Substitutions in a nanobody against a DNA polymerase beta domain-containing protein

The target is a DNA polymerase beta domain-containing protein from Cyanophyceae, or possibly one domain of it. Its site spans helices, strands and loops, mixing acidic side chains with hydrophobic patches.

Target sequence: MDLSSDILITRLREHAPIWSERFGVRSLRMFGSWARGTATPGSDVDLLVEFEGPATARRFYGLQLFLEDLLQQPIDLVTERALREELRSSVEADAITL

Starting nanobody (VHH) sequence: QVQLVESGGGLVRPGGSLRLSCAASGSILEIYRVGWYRQAPGKQRELVARISPGGITYYADSVKGRFTISRDNAKNAVYLQMNSLKPEDTAVYYCNARPSKYAAEDYWGQGTQVTVSS

A model of the two together, with the target as the first chain:
């Protein structure tokens, strides 16, 4: 079974009640090669997250591990605050809201 | 602040084995993506192996089947087992930990020398 962007998005959206409530996620967006449709099998799933409060270690890495288990893909998770400013425009241009 | 310390480098004959260790202050290695890079004199630093927080691994083609990256969360350590070493593997090996390739911060160790020679 081939993994596709649509499958990833569907799985993420289906589990949104879980990852949003358990980890306090205000918004989660997918960007990068999977969002553009250019990913290869080993590509990271690039995700931009905003939390309902402080990005504590428990929230951030709990979410990271949950999503890696859910998707069986490596996850590159970055918070809005940690994102390098020079990359913001390109990340926003790709972003798909989950 | 995070500090990474590599160990396990040394001199070994072709065909030999070494096990590199990467230890961190605090428990961040279980929750960061961790990679081993290497740099030979006059060459660019190159990714050798990487392990995600969830245990998903990647290997450069030049080392597949010979090197194994692993994580031991009880010891807060990441290892690179290097078997069937070749002279081409001679380099300084660096451990890297980063939360994201899109964030400004990442952490590097000081490096450990691996020399494969007769």
């Amino acid at each position: 079974m081939d993994l596709s962007s649509d499958i990833l998005i569907t799985r993420l959206r289906e589990h949104a009640p879980i990852w949003s409530e358990r980890f306090g996620v205000r918004s989660l967006r997918m960007f990068g090669s999977w969002a553009r449709g250019t990913a290869t099998p080993g590509s990271d799933v690039d995700l931009l997250v905003e939390f309902e409060g402080p990005a504590t270690a428990r929230r951030f890495y709990g979410l990271q591990l949950f999503l890696e288990d859910l998707l069986q893909q490596p996850i590159d998770l970055v918070t809005e605050r940690a994102l390098r400013e020079e990359l913001r425009s390109s990340v926003e241009a790709d972003a798909i809201t989950l | 602040q995070v500090q990474l310390v590599e160990s396990g480098g040394g001199l070994v004959r072709p065909g030999g084995s070494l096990r590199l260790s990467c230890a961190a202050s605090g428990s961040i290695l279980e929750i960061y993506r961790v990679g081993w890079y290497r740099q030979a004199p006059g060459k660019q630093r190159e990714l050798v192996a990487r392990i995600s927080p969830g245990g998903i691994t990647y290997y450069a083609d030049s080392v597949k089947g010979r090197f194994t990256i692993s994580r031991d969360n009880a010891k807060n350590a990441v290892y690179l087992q290097m078997n069937s070493l070749k002279p081409e593997d001679t380099a300084v090996y660096y451990c890297n930990a980063r939360p994201s390739k899109y964030a400004a911060e990442d952490y590097w160790g000081q490096g450990t020398q691996v020399t494969v020679s007769s």

All structures and outcomes here are computed rather than measured, so real binding may differ. Numbering is sequential along each chain and follows no antibody scheme. Every substitution lies in one of the binder's recognition loops (CDRs).

1. Problem: Binder Glu30, in CDR1, has no stable contact with the target. Is the predicted effect of Glu30→Ala on affinity positive, negative, or null? Solution: Positive, and this mutant becomes the running best. Ala30 has no stable contact either. Binder Arg98 no longer sits near the like-charged target Arg84, although binder Arg33 loses its salt bridge to target Asp76. Shedding negative charge may suit this acidic site.

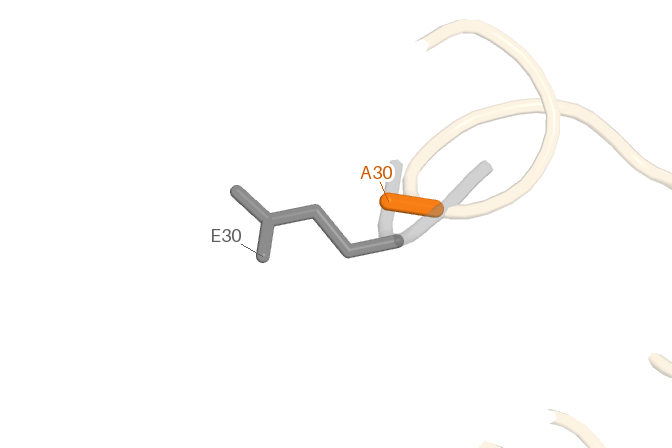
Glu30→Ala, with the old side chain gray and the new one orange; target residues, blue in the close-ups, are too distant to be drawn here. In every panel, a dashed line is a polar contact in that particular model; some don't hold up in repeat predictions, and the text doesn't count them.

2. Problem: Binder Ile31 (CDR1) rests on target Tyr61. Binder Tyr102 (CDR3) lies against target Phe31, Asp46, Asp76, Val78 and Leu87, hydrogen-bonds to Asp46, and pairs backbones with Arg84. Is Ile31→Thr/Tyr102→Leu expected to keep, gain or lose binding? Solution: Likely to lose a great deal. No reliable complex is predicted, and the effects of the two substitutions cannot be separated.

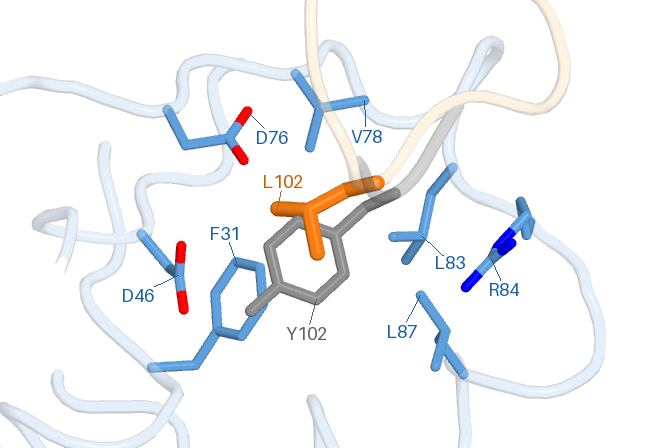
Tyr102→Leu among target Phe31, Asp46, Asp76, Val78 and Leu87.

3. Problem: Binder Tyr102 touches both acidic and hydrophobic target residues. True or false: relative to the running best, Tyr102→Trp is predicted to favor binding. Solution: False; it is predicted to disfavor binding. Tryptophan retains the other contacts, including the hydrogen bond to target Asp46, but comes away from Asp76. The larger ring probably fits less well.

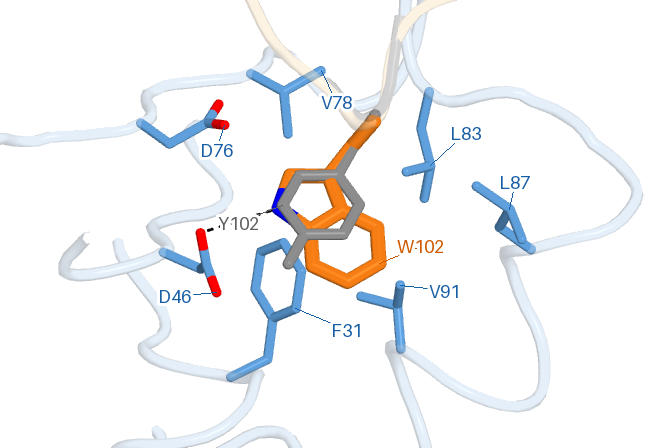
Tyr102→Trp among target Phe31, Asp46, Asp76, Val78 and Leu87.

4. Problem: Binder Ser100 (CDR3) hydrogen-bonds to target Asp76 and rests against Val78. What does Ser100→Gly do to predicted affinity? Solution: Reduces it greatly, leaving no dependable binding arrangement. Glycine lacks the hydroxyl and may also loosen the loop.

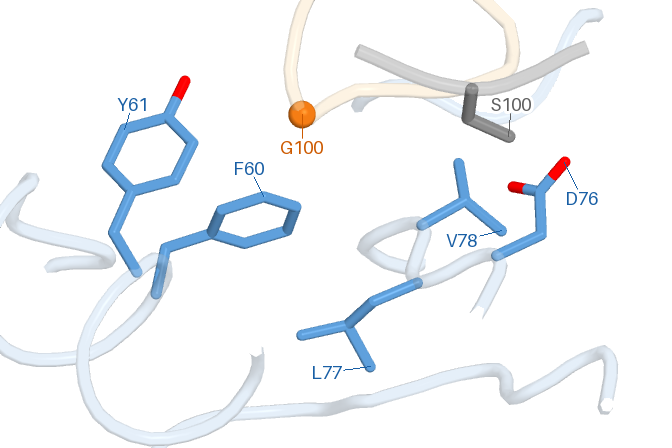
Ser100→Gly laid onto the earlier design's pose, near target Phe60, Asp76 and Val78.

5. Problem: One partner of binder Ser100, target Val78, is hydrophobic. What is the net effect on modelled binding when the running best receives Ser100→Leu? Solution: A large net loss. The binder cannot be placed with confidence. Leucine cannot replace the hydrogen bond to target Asp76 and may crowd that strand.

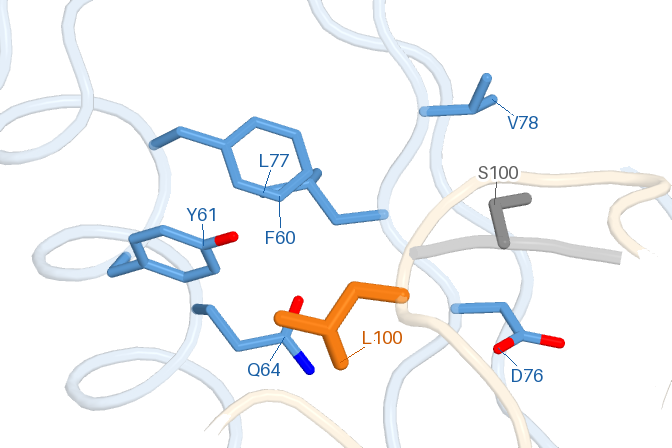
Ser100→Leu near target Phe60, Tyr61, Asp76 and Val78.

6. Problem: Binder Tyr102 reaches target Phe31, Val78 and Leu87. Is the predicted effect of Tyr102→Gly on affinity positive, negative, or null? Solution: Negative. Glycine only grazes target Ala82, while binder Ser100 and Ala104 part from target Val78 and Arg84, respectively. A new hydrogen bond from binder Arg50 to the backbone of target Gly42 apparently cannot offset the lost packing.

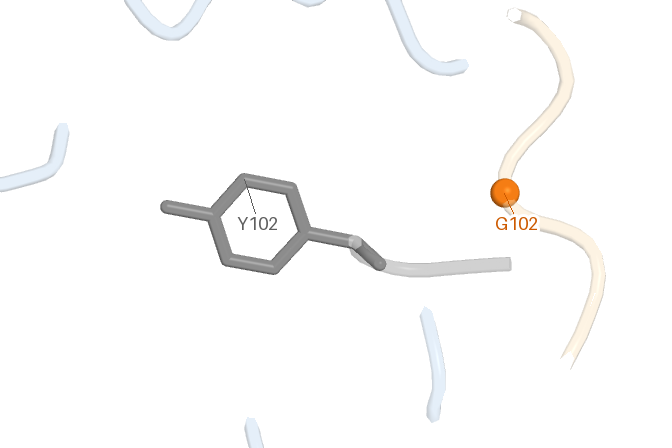
Tyr102→Gly, with the old binder laid onto the new pose and no target residue near enough to draw.

7. Problem: Binder Ser100 meets the target strand at Asp76 and Val78. Should the Ser100→Pro mutant be expected to keep, gain or lose binding? Solution: Likely to lose heavily. No convincing complex emerges. Proline removes the hydroxyl and constrains the backbone, and either could matter.

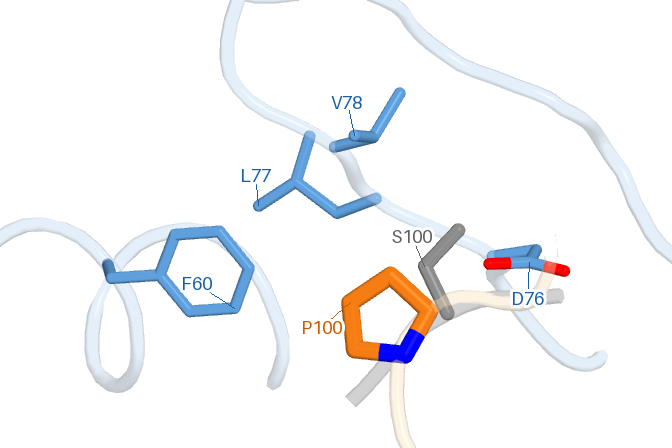
Ser100→Pro near target Phe60, Asp76, Leu77 and Val78.

8. Problem: Binder Tyr102 hydrogen-bonds to target Asp46. True or false: Tyr102→Thr, which retains a hydroxyl, is predicted to favor binding. Solution: False; it is predicted to disfavor binding strongly. The binder's placement becomes uncertain. Threonine is probably too short to reach tyrosine's partners.

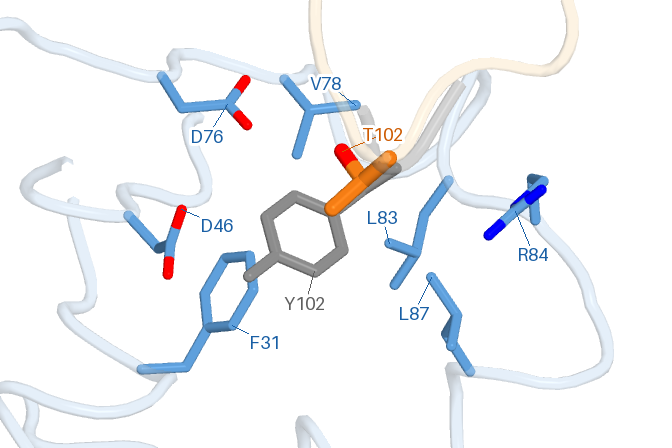
Tyr102→Thr with target Phe31, Asp46, Val78 and Leu87.

9. Problem: Binder Tyr102 lies against target Asp46 and Asp76 and their hydrophobic neighbors. What does Tyr102→Ser do to computed affinity? Solution: Reduces it sharply, with no trustworthy bound structure. Losing the ring is the likely cause, though the contacts do not explain why glycine costs less.

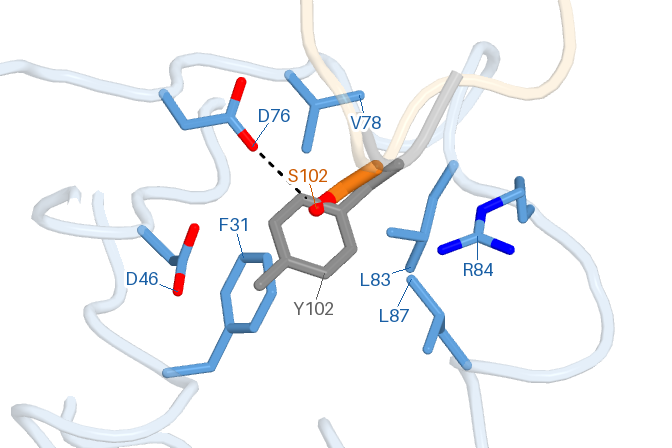
Tyr102→Ser with target Phe31, Asp46, Asp76 and Leu87.

10. Problem: Binder Ser100 hydrogen-bonds to the negatively charged target Asp76. What net effect on binding is predicted for Ser100→Arg? Solution: A net loss. Arginine lies against target Phe60 instead of pairing with Asp76. Binder Arg50 and Ser52 gain contacts, but Pro53, Tyr102 and Ala104 lose packing with target Gln64, Asp76 and Arg84, respectively. The interface seems to shift to accommodate the long side chain.

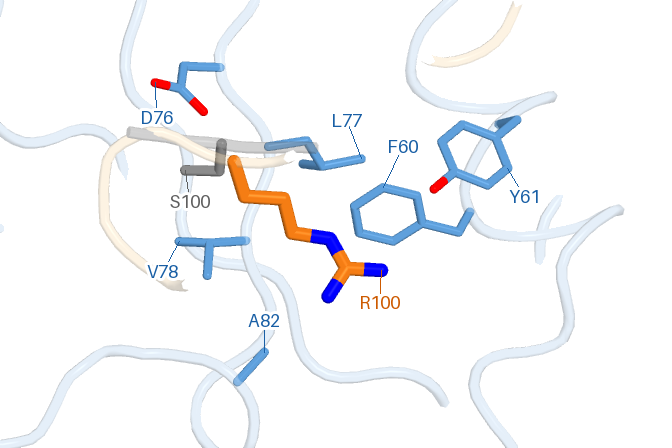
Ser100→Arg near target Phe60, Asp76, Val78 and Ala82.

11. Problem: Binder Ser52 (CDR2) hydrogen-bonds to Glu68 on a target helix. Is the predicted effect of Ser52→Thr on affinity positive, negative, or null? Solution: Strongly positive, and Thr52 joins Ala30 in the running best. Threonine keeps the hydrogen bond and adds packing against target Glu68 and Pro74. Binder Arg33 now presses against target Asp76, regains that salt bridge and hydrogen-bonds to the Ile75 backbone, while binder Lys101 loses its salt bridge to target Asp46. The added methyl group plausibly fills a small gap.

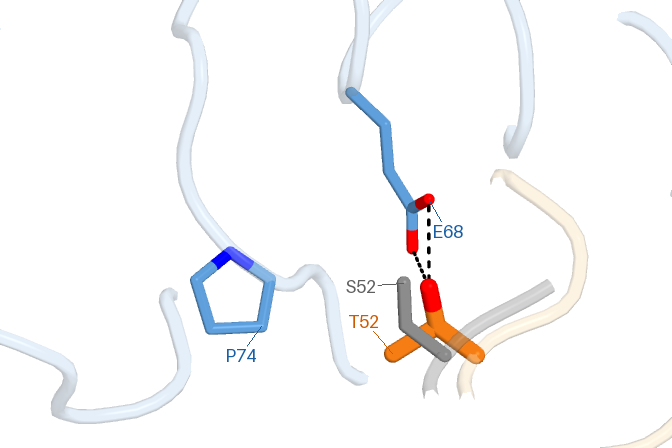
Ser52→Thr beside target Glu68 and Pro74.

12. Problem: Binder Arg33 (CDR1) forms salt bridges with target Asp44 and Asp76, and binder Ser100 also engages Asp76. Is Arg33→Phe/Ser100→Glu expected to keep, gain or lose binding? Solution: Likely to lose much of it. No reliable arrangement is found. Removing a positive charge and adding a negative one probably suits the aspartates poorly, but each substitution's share is unknown.

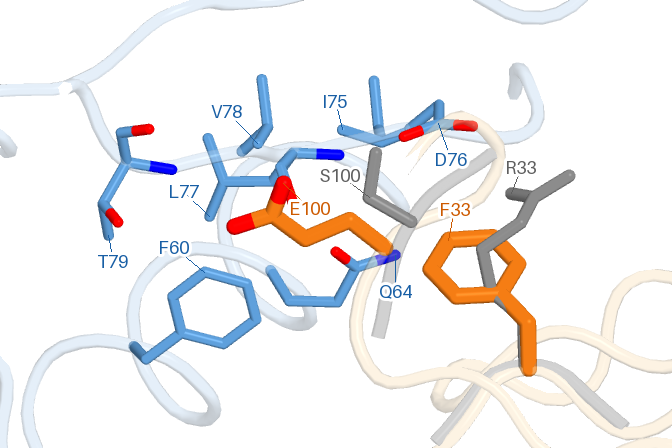
Arg33→Phe/Ser100→Glu laid onto the earlier design's pose, near target Phe60, Ile75, Asp76 and Val78.

13. Problem: Binder Arg33 holds target Asp44, Asp76 and the Ile75 backbone. True or false: Arg33→Ala is predicted to favor binding. Solution: False; predicted binding is far weaker. No well-defined complex remains, suggesting that arginine's charge and reach help anchor the binder.

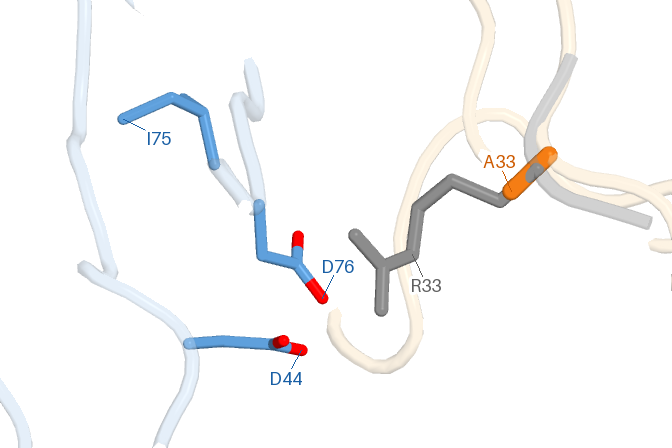
Arg33→Ala near target Asp44, Ile75 and Asp76.

14. Problem: Binder Pro53 (CDR2) sits against Tyr61 and Gln64 on the target helix. What does Pro53→Thr do to predicted affinity? Solution: Reduces it greatly. Threonine touches only Gln64. Binder Ala30 loses the backbone hydrogen bond it makes to target Tyr61 in the running best, and binder Arg98 again approaches target Arg84. Proline's rigid ring probably both packs and shapes the loop.

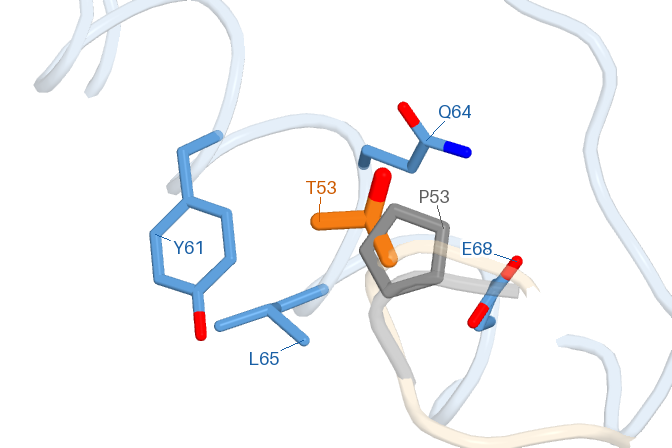
Pro53→Thr beside target Tyr61, Gln64, Leu65 and Glu68.

15. Problem: Binder Arg33 pairs with target Asp44 and Asp76, while binder Ala104 (CDR3) touches target Arg84. What is the net effect of Arg33→Tyr/Ala104→Glu on modelled binding? Solution: A large net loss, with no credible placement. Given the Arg33→Ala mutant, losing arginine could suffice, so glutamate's own effect remains unknown.

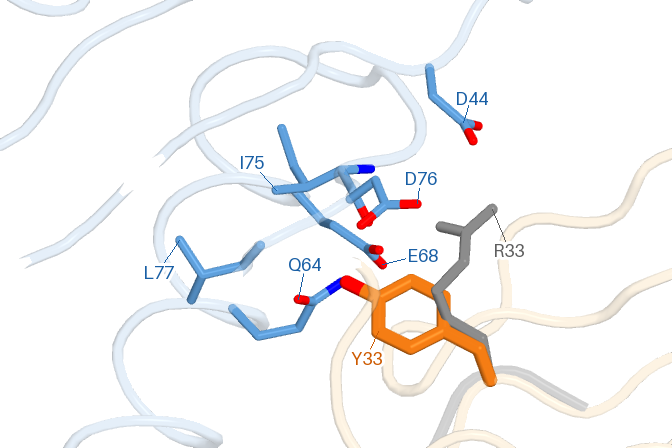
Arg33→Tyr laid onto the earlier design's pose, near target Asp44, Ile75 and Asp76.

16. Problem: In CDR3, binder Pro99 just brushes target Phe60, Asp76 and Leu77. Binder Lys101 forms a salt bridge with target Asp44 and meets Asp76 through packing and a backbone hydrogen bond. Is the predicted effect of Pro99→Leu/Lys101→Arg on affinity positive, negative, or null? Solution: Positive, and both enter the running best. Leu99 settles against target Phe60. Arg101 forms salt bridges with target Asp44, Asp46 and Asp76, plus backbone hydrogen bonds with Asp76 and Arg84, although binder Ala30 loses its bond to target Tyr61. Better packing, broader charge pairing or both may be responsible.

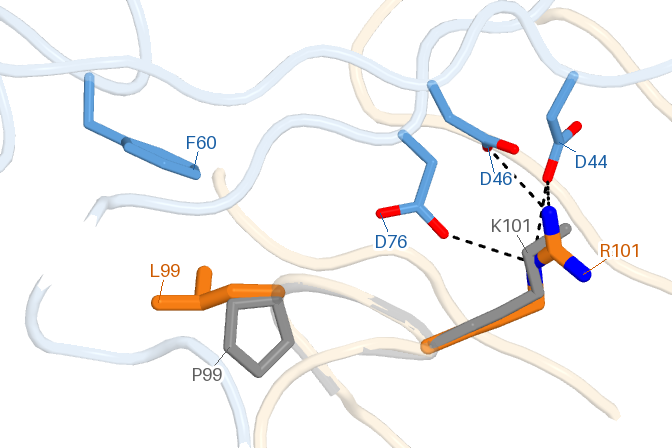
Pro99→Leu/Lys101→Arg with target Asp44, Asp46, Phe60 and Asp76.

17. Problem: Binder Arg101 spans the target's aspartate cluster, and binder Tyr102 hydrogen-bonds to Asp46 within it. Is Arg101→Lys/Tyr102→Leu expected to keep, gain or lose binding? Solution: Likely to lose heavily. Lysine keeps a salt bridge only with target Asp44. Leucine retains target Phe31, Val78, Leu87 and the Arg84 backbone pairing, but loses Asp46 and Asp76. Poorer engagement of the aspartates probably explains the joint result.

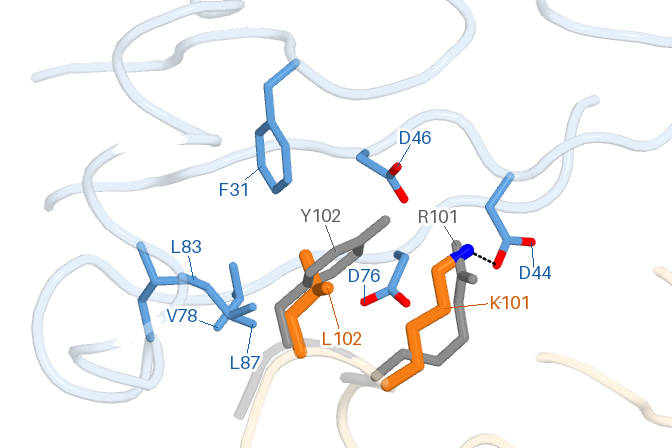
Arg101→Lys/Tyr102→Leu with target Phe31, Asp44, Asp46, Asp76 and Val78.

18. Problem: Binder Ser100 still contacts target Asp76 and Val78. True or false: Ser100→Phe is predicted to favor binding. Solution: False; it is predicted to disfavor binding strongly. No dependable complex results. Like every replacement tried here, phenylalanine removes the hydroxyl, and its bulk may add to the cost.

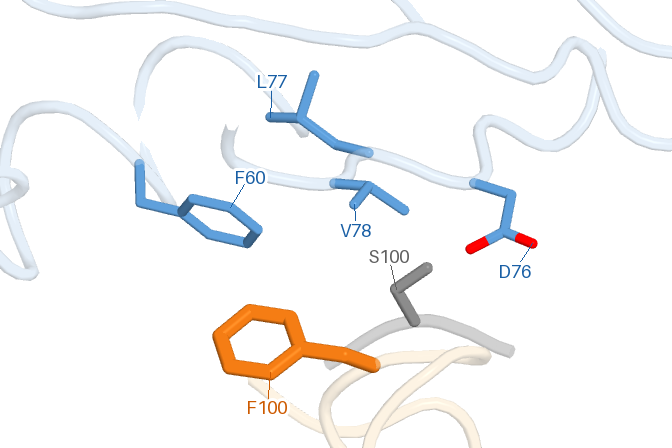
Ser100→Phe near target Phe60, Asp76, Leu77 and Val78.

The overall best design carries Glu30→Ala/Ser52→Thr/Pro99→Leu/Lys101→Arg. Its interface is modelled with confidence, and it is predicted to bind far better than the starting nanobody.

Final sequence: QVQLVESGGGLVRPGGSLRLSCAASGSILAIYRVGWYRQAPGKQRELVARITPGGITYYADSVKGRFTISRDNAKNAVYLQMNSLKPEDTAVYYCNARLSRYAAEDYWGQGTQVTVSS

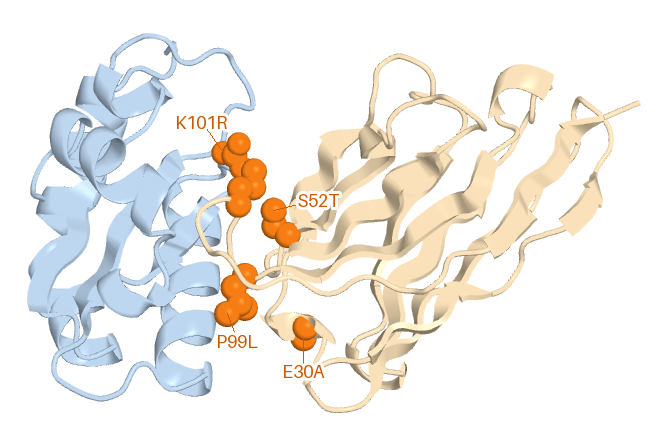
The whole final complex, with the target pale blue, the binder pale orange and side chains that differ from the start as orange spheres.

The predictions favor a binder that meets target Asp44, Asp46 and Asp76 with positive charge and hydrogen bonds. That means arginine at binder position 33, serine's small hydroxyl at 100, and tyrosine at 102, whose ring also covers the neighboring hydrophobic patch. Arginine at 101 and leucine at 99, the latter against target Phe60, are favored as a pair. Along the target helix, the predictions prefer binder Thr52 against Glu68 and binder Pro53 against Tyr61 and Gln64, with alanine preferred to glutamate at binder position 30. They argue against removing binder Arg33 or Pro53, and against exchanging Ser100 or Tyr102 for any of the smaller or larger residues tried.